# Substitutions in a minibinder against NrdR

The target is the transcriptional repressor NrdR from Gloeobacter violaceus.

Target sequence: MLCPFCSYSDNRVLESRLAEEGESVRRRRECKQCRRRFTTYERIEFVPTVVIKRNGRREAFDRSKVLRGVMIACEKTDVPAELIEQLVDDLQAELQQRSSREVTSAEIGEMVLALLKPLNEVAYVRFASVYRKFKGVADFVSELQTFEANAELDSLKARLERLAAAHDQSAD

Starting minibinder sequence: SLKRLRRLKRIFKIALKLTSSKKEKRILRLLIDIASFMIKNPDLQYYDDGETDEEFRERKRREQ

Backbone model:
């Protein structure tokens, strides 16, 4: 930190104390070259996370959007509200620890899915259905295979796709 | 695409009637739940990926 009087880069701290109700540290300093004294304040830098949406638009991270989406996915499941709040707190803490201040909406979706997976299968797949915009049988089955890949799911997928094809041929 | 989701839900229900497998029944009931969830929440967005068709139509109404 440069002396405001002579621009020398070295100084000593004479006194330190908490200021602004503990939100900053006030330090009294003395320049080692010119011996003039000055005061500095040290604060935690808050830099808001920016979300880059799939359409390229940017917005500030909004905790309540994630919370609402997770709450809706958890409706009538056994996931307690406290765990939902903790999930969102863990997500927000992870974003604040990243070196990049930018995150895509796709990345947020994947982070939520990773946190939901150990909590509840129904909530996880409900959230995934919206986030990944499920359109057909393959989307539904593919997501279930993330919990257990087996021949029974592959067989069921084939039967469902045959039923869907037969139904389409009868529709006008 | 609500029509597509309702069609998928019907297909899952047909498959549920046709199977005797306990494991397949559990899987199909889960698929029916997910399809019902999507039908119930057609405009749900976690982080907006862009404007939905309904939001586009509403914005165009306000611009006129």
């Amino acid at each position: 930190m440069l002396c405001p009087f002579c621009s020398y880069s070295d100084n000593r701290v004479l006194e330190s104390r908490l200021a602004e109700e503990g939100e900053s540290v006030r330090r009294r300093r003395e320049c080692k070259q010119c011996r003039r004294r000055f005061t500095t304040y040290e604060r935690i830098e808050f830099v808001p996370t920016v979300v880059i949406k799939r359409n390229g638009r940017r917005e500030a991270f909004d905790r309540s959007k994630v919370l609402r989406g997770v709450m809706i996915a958890c409706e009538k499941t056994d996931v307690p509200a406290e765990l939902i709040e903790q999930l969102v707190d863990d997500l927000q803490a992870e974003l604040q620890q990243r070196s990049s201040r930018e995150v895509t909406s796709a990345e947020i979706g994947e982070m939520v899915l990773a946190l939901l997976k150990p909590l509840n299968e129904v909530a996880y797949v409900r959230f995934a259905s919206v986030y990944r915009k499920f359109k057909g049988v393959a989307d539904f089955v593919s997501e279930l295979q993330t919990f257990e890949a087996n021949a029974e799911l592959d067989s069921l997928k084939a039967r469902l796709e045959r039923l869907a094809a037969a139904h389409d041929q009868s529709a006008d | 695409s609500l029509k597509r989701l309702r069609r998928l839900k019907r297909i899952f229900k047909i498959a549920l009637k046709l199977t005797s497998s306990k494991k397949e029944k559990r899987i199909l009931r889960l698929l029916i739940d997910i399809a019902s969830f999507m039908i119930k929440n057609p405009d749900l967005q976690y982080y907006d990926d862009g404007e939905t068709d309904e939001e586009f139509r509403e914005r165009k109404r306000r611009e006129q």

All structures and all changes in binding described here are computational predictions, and none has been checked by experiment.

## L18M

The starting design is the first running best. In its first helix, L18, which only grazes target L163, is replaced by methionine. The mutant ranks about level with the start and is not carried forward. M18 makes no steady contact with the target, so the position probably lies too near the edge of the interface for an exchange of nonpolar side chains to matter.

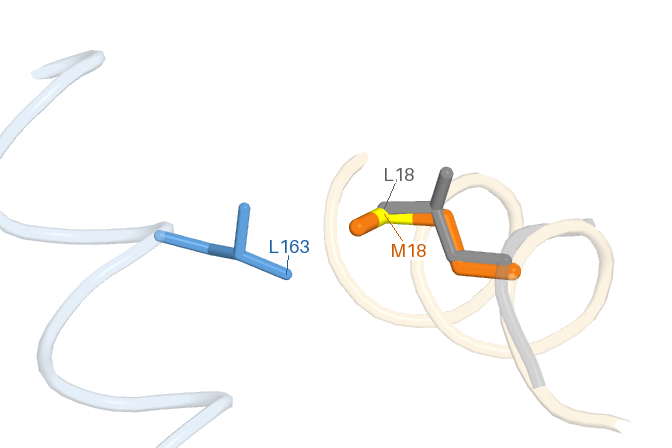
L18M beside target L163, with the old side chain in gray, the new one in orange and target residues in blue. The close-ups each come from a single predicted structure, whose polar contacts are dashed; the text goes by what most predictions agree on, which may be fewer bonds.

## Y47Q and D48Y

Both substitutions fall in binder helix 3. Y47 lies against target V51, E59, F61, D62, K65, V66 and I108 and hydrogen bonds to the D62 backbone, whereas binder D48 has no steady partner. Predicted binding is essentially unchanged, and the running best stands.

Q47 gives up the tyrosine's packing and makes a backbone hydrogen bond to target K53. Y48 meets target F127 and forms backbone hydrogen bonds with R54 and S105, while binder Y46 leaves target G69 and F127. Gains and losses may cancel as this segment rearranges.

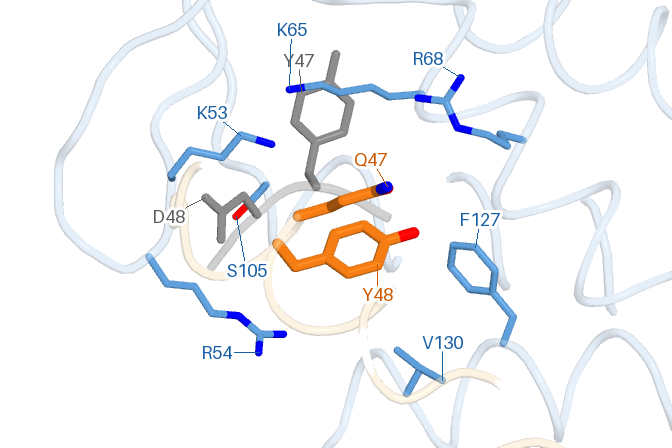
Y47Q and D48Y with target K53, R54, K65, R68, S105, F127 and V130.

## R4W

Near the start of binder helix 1, R4 rests against target K135. With tryptophan here, the design ranks neither higher nor lower, so arginine stays. The indole ring keeps the K135 contact and reaches target F134 and F140, but binder A35 loses its own contact with F140. The larger ring seems to redistribute packing with little net benefit.

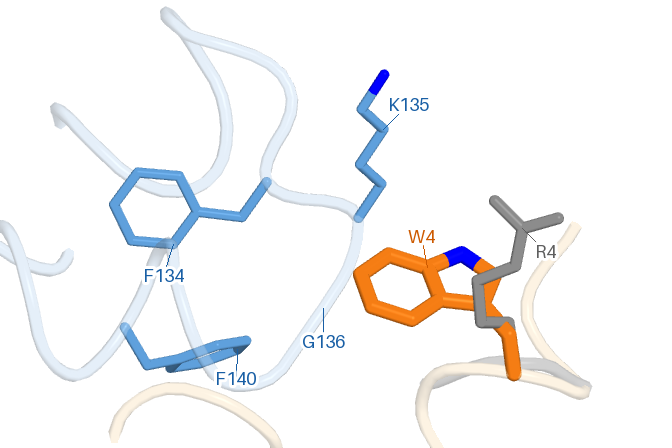
R4W with target F134, K135, G136 and F140.

## I14M

Methionine next replaces I14, a helix 1 residue in contact with target L163. The mutant performs much like the running best in silico and is set aside. M14 merely brushes target H167, which suggests that the isoleucine's contact with L163 contributes little on its own.

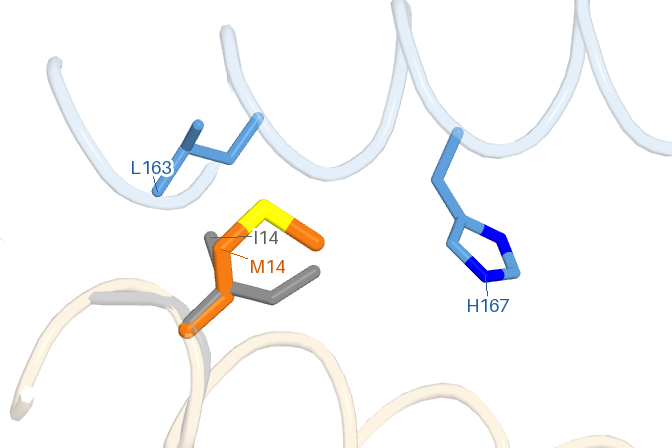
I14M with target L163 and H167.

## Y47R and E51M

This mutant changes binder Y47, with its broad contact around target F61, K65 and V66, and the loop residue E51, which lightly touches target N55. The result is a near tie with the running best, and neither substitution is kept.

R47 makes a backbone hydrogen bond to target K53 but sits near the like charge of target R68. M51 only skims target N55 and R57. New backbone hydrogen bonds from binder D49 and G50 to those same residues, also seen in the mutant containing Q47, may compensate for the missing ring.

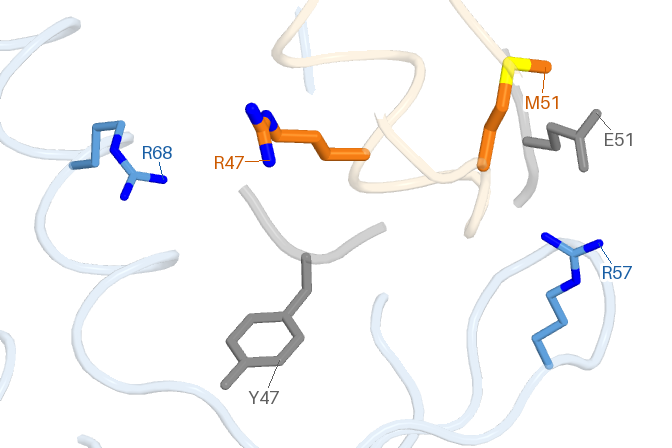
Y47R and E51M with target R57 and R68, the old binder superimposed on the new pose.

## M38T

In binder helix 2, M38 reaches target S129, F134 and F140. Shortening it to threonine leaves the ranking about where it was, and methionine is retained. T38 loses the aromatic contacts but stays against S129 and hydrogen bonds to it. Meanwhile binder L5 and L8 come into contact with target F140, plausibly making up for some of the lost packing.

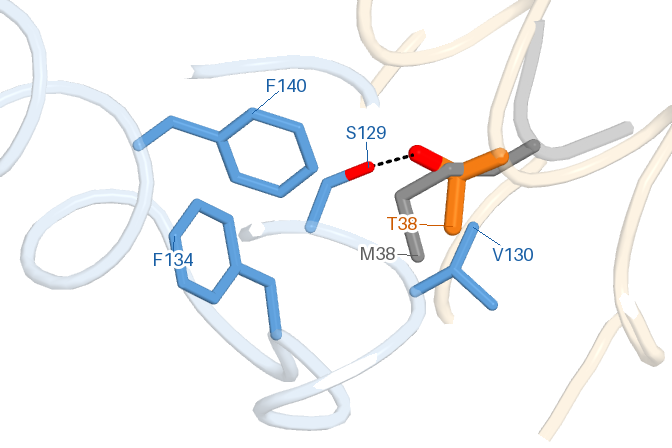
M38T with target S129, V130, F134 and F140.

## R7Y and F12M

Two residues of binder helix 1 change together. R7 lies along target H167 and forms a salt bridge with D168, and F12 sits against target F140 and L160. The double mutant is a poorer predicted binder than the running best and is dropped.

Y7 still touches H167 and hydrogen bonds to target D168 and the A164 backbone, but it cannot form an ion pair. M12 keeps L160 and loses F140. Either the missing charge or the missing aromatic contact could be responsible, and this mutant cannot separate them.

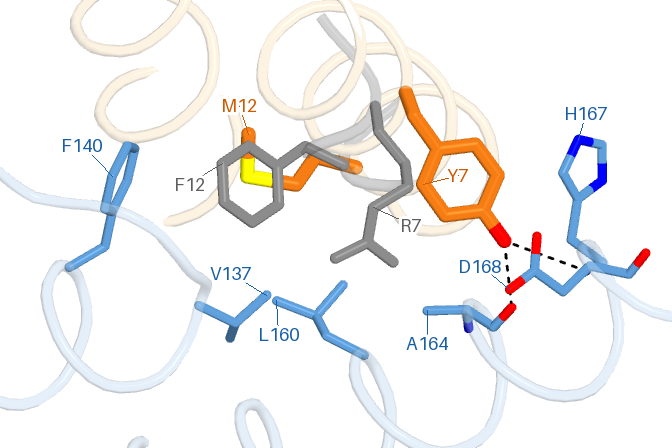
R7Y and F12M with target V137, F140, L160, A164, H167 and D168.

## Y46I

Y46, in binder helix 3, covers a largely nonpolar patch formed by target G69, F127, V130 and Y131. Isoleucine in its place makes no appreciable difference to predicted binding, so the running best is unchanged. I46 holds on to F127 and adds target K65 and V66, while binder L44 takes over the G69 contact. A smaller hydrophobic residue appears adequate when a neighbor can share the surface.

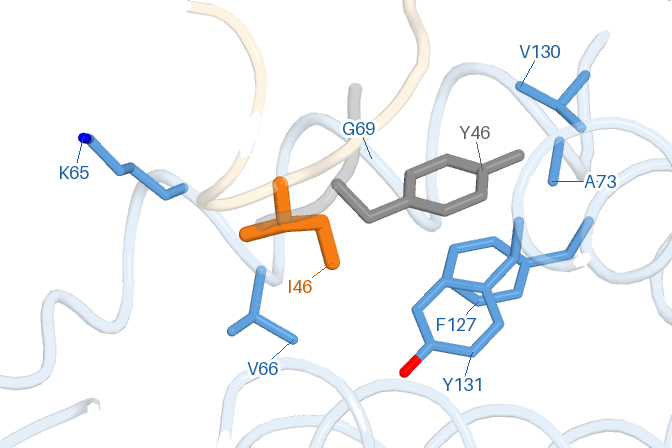
Y46I with target K65, V66, G69, A73, F127, V130 and Y131.

## L8R

Binder L8, in helix 1, sits against G136 in a target loop. The arginine mutant underperforms in silico, and leucine remains. R8 touches target K135 and G136 and hydrogen bonds to the K135 backbone, but binder R4 loses K135 and binder A35 loses target F140. A long, charged side chain probably suits this spot, between a lysine and a nonpolar surface, less well than leucine does.

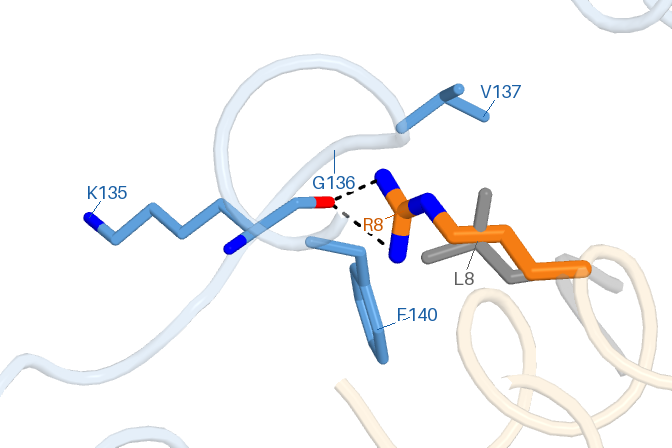
L8R with target K135, G136, V137 and F140.

## Y46K and D48P

In helix 3, lysine replaces Y46, the ring covering target G69, F127, V130 and Y131, and proline replaces the unengaged D48. This pair ranks lower than the running best and is not adopted.

K46 finds no steady partner, P48 makes only glancing contact with target Y131, and binder Y47 comes away from target V51, E59 and F61. Uncovering the nonpolar patch is a likely cost, although proline may also distort the helix.

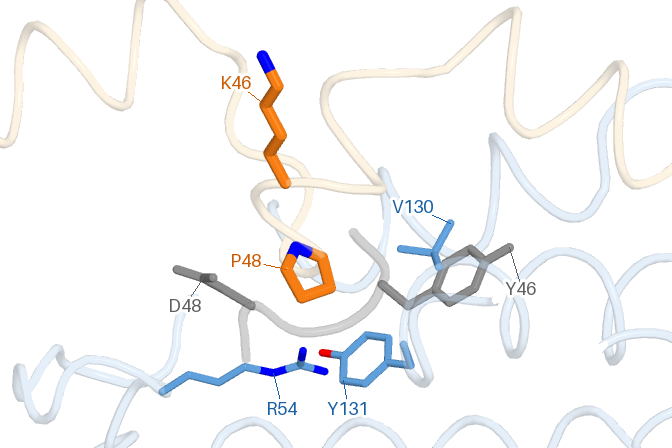
Y46K and D48P with target R54, V130 and Y131, the old binder superimposed on the new pose.

## L44A and D48I

Also in helix 3, alanine replaces L44, which contacts target I72 and V130, and isoleucine replaces D48, which has no lasting contact. The mutant outperforms the starting design in silico and becomes the running best, carrying both substitutions forward.

I48 now occupies the patch of target G69, F127, V130 and Y131, and binder Y46 shifts to target K65. A44 keeps V130, while binder N41 picks up target I72 and binder L8 gains target F140. A branched hydrocarbon should be much easier to bury on this patch than a carboxylate, and the smaller alanine may allow the helix to settle. Neither substitution is tested alone, so the credit belongs to the pair.

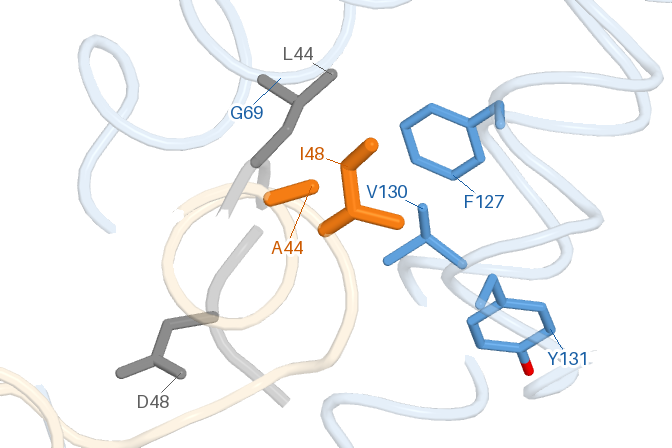
L44A and D48I with target G69, F127, V130 and Y131, the old binder superimposed on the new pose.

## L8G

In the new running best, binder L8 touches both G136 and F140 of the target. The glycine mutant is predicted to bind worse and is discarded. G8 scarcely reaches target V137, and helix 2 loses contacts too, between binder A35 and target F140 and between binder M38 and target F134. Glycine removes nonpolar bulk and tends to destabilize helices. Taken with L8R, this suggests that the position needs a hydrophobic side chain of moderate size.

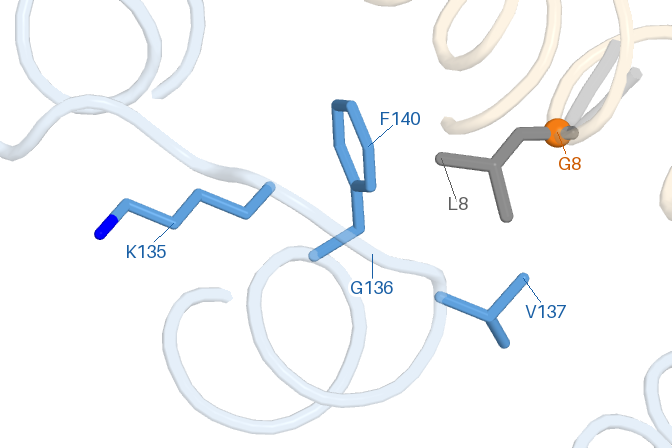
L8G with target K135, G136, V137 and F140.

## F37Q

F37 projects from binder helix 2 onto target I72, A73 and R126. With glutamine here, the design ranks far lower than the running best, which keeps its phenylalanine.

Q37 hydrogen bonds to target E75 and the I72 backbone and still touches R126. However, binder F12 and A35 both lose target F140, and binder M38 loses target F134. The new polar bonds apparently cannot replace a nonpolar ring, which may also help seat the binder against the neighboring surface.

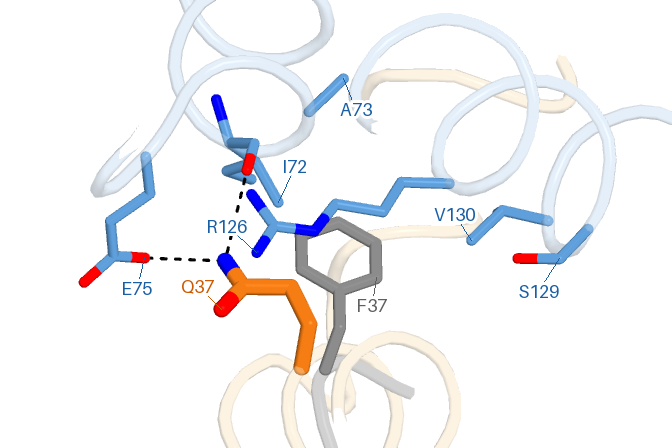
F37Q with target I72, A73, E75, R126, S129 and V130.

## D33Y

One turn earlier in helix 2, binder D33 forms a salt bridge with target R126. Tyrosine at this position gives a poorer predicted binder, so aspartate stays. Y33 lies against target V122 and R126 and hydrogen bonds to the arginine, while binder L30 loses V122. The ring thus seems to take over an existing contact at the price of a useful charge pair.

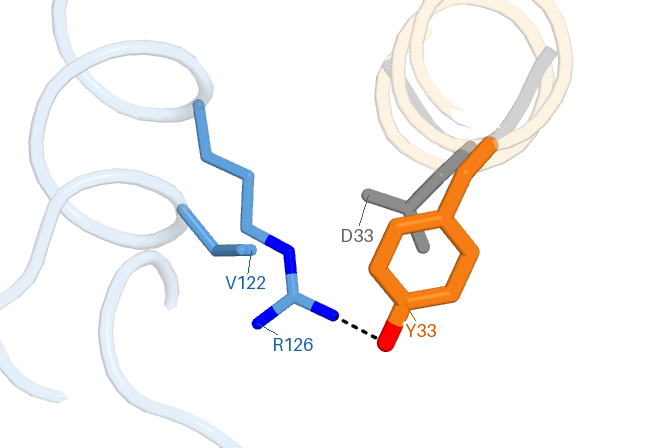
D33Y with target V122 and R126.

## D49G

D49, in the binder loop after helix 3, forms salt bridges with target R54 and K133 and a backbone hydrogen bond to R54. The glycine mutant is predicted to bind better and becomes the running best, adding D49G to L44A and D48I.

G49 has only faint contact with target V130 and K133, so the contacts do not explain the gain. One possibility is that glycine allows a backbone conformation that accommodates the adjacent binder I48 more comfortably.

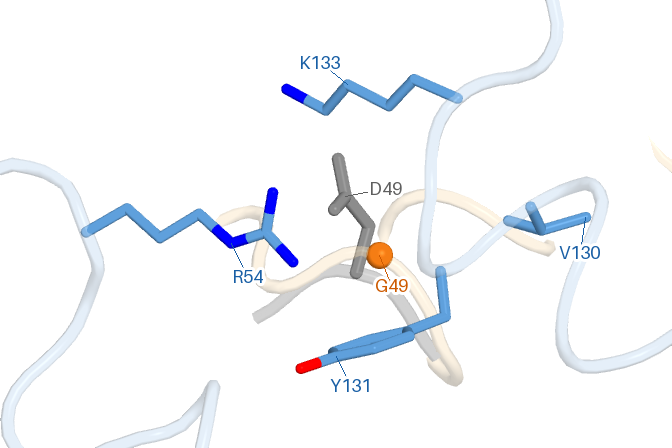
D49G with target R54, V130, Y131 and K133.

## I34T

Binder I34, in helix 2, nestles against target V125 and F140. Threonine lifts the design higher in the ranking, and the substitution joins the running best.

T34, β-branched like isoleucine, touches the same target residues, so the local contacts offer no clear reason. Elsewhere, binder K23 gains a salt bridge with target E152 and binder L30 meets target E121, while binder I11 leaves target L163. The smaller side chain may let the helices adjust their fit.

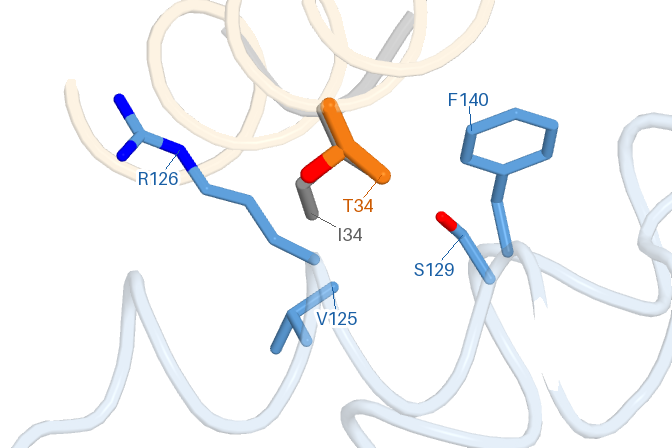
I34T with target V125, R126, S129 and F140.

## F37Y

Binder F37 now contacts target I72, A73, R126 and V130, and tyrosine adds just a hydroxyl to its ring. In silico, the mutant underperforms the running best and is not kept. Y37 retains I72, A73 and R126 but loses V130. The hydroxyl may be hard to fit or costly to bury. Together with F37Q, this points to a preference for a wholly nonpolar ring.

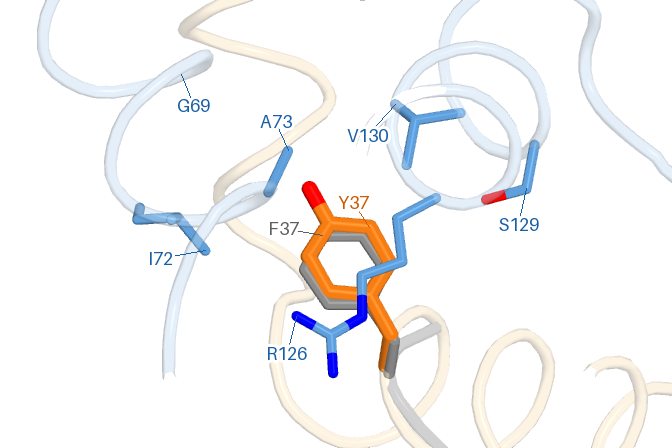
F37Y with target G69, I72, A73, R126, S129 and V130.

## I34T, L44A, D48I and D49G together

The best design overall carries these four substitutions. It ranks far higher than the start, and its interface is predicted with confidence.

Final sequence: SLKRLRRLKRIFKIALKLTSSKKEKRILRLLIDTASFMIKNPDAQYYIGGETDEEFRERKRREQ

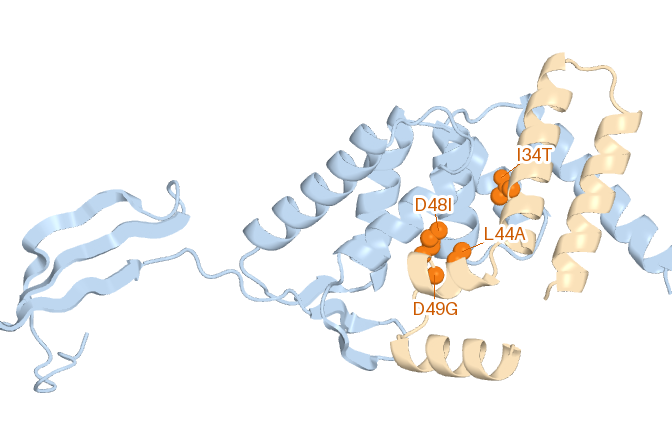
The final complex, with the target in pale blue, the binder in pale orange and the side chains that differ from the start as orange spheres.

## What the predictions favor against NrdR

The predictions favor a binder that covers the target's nonpolar surfaces and pairs charges along their edges. The clearest preference is for phenylalanine at binder position 37, against target I72, A73, R126 and V130. Nearby, the patch around target F127 and Y131 calls for hydrophobic cover, best supplied here by binder I48 in combination with A44 and followed by G49.

Around target F140, the models favor leucine at binder position 8 and threonine over isoleucine at 34, with binder F12, L31 and M38 completing the cluster. Binder D33 is best kept opposite target R126. Binder R7, opposite target D168, is worth preserving along with F12, although the two are tested only together. Binder positions 4, 14, 18, 38 and 47 tolerate the substitutions tried, and 46 accepts isoleucine.

The changes to avoid, according to the predictions, are polar groups at binder position 37, arginine or glycine at 8, tyrosine in place of the acid at 33, and lysine at 46 combined with proline at 48. Several of these add hydrogen bonds and still lower predicted binding, so a new polar contact should be weighed against the packing or charge pairing it displaces.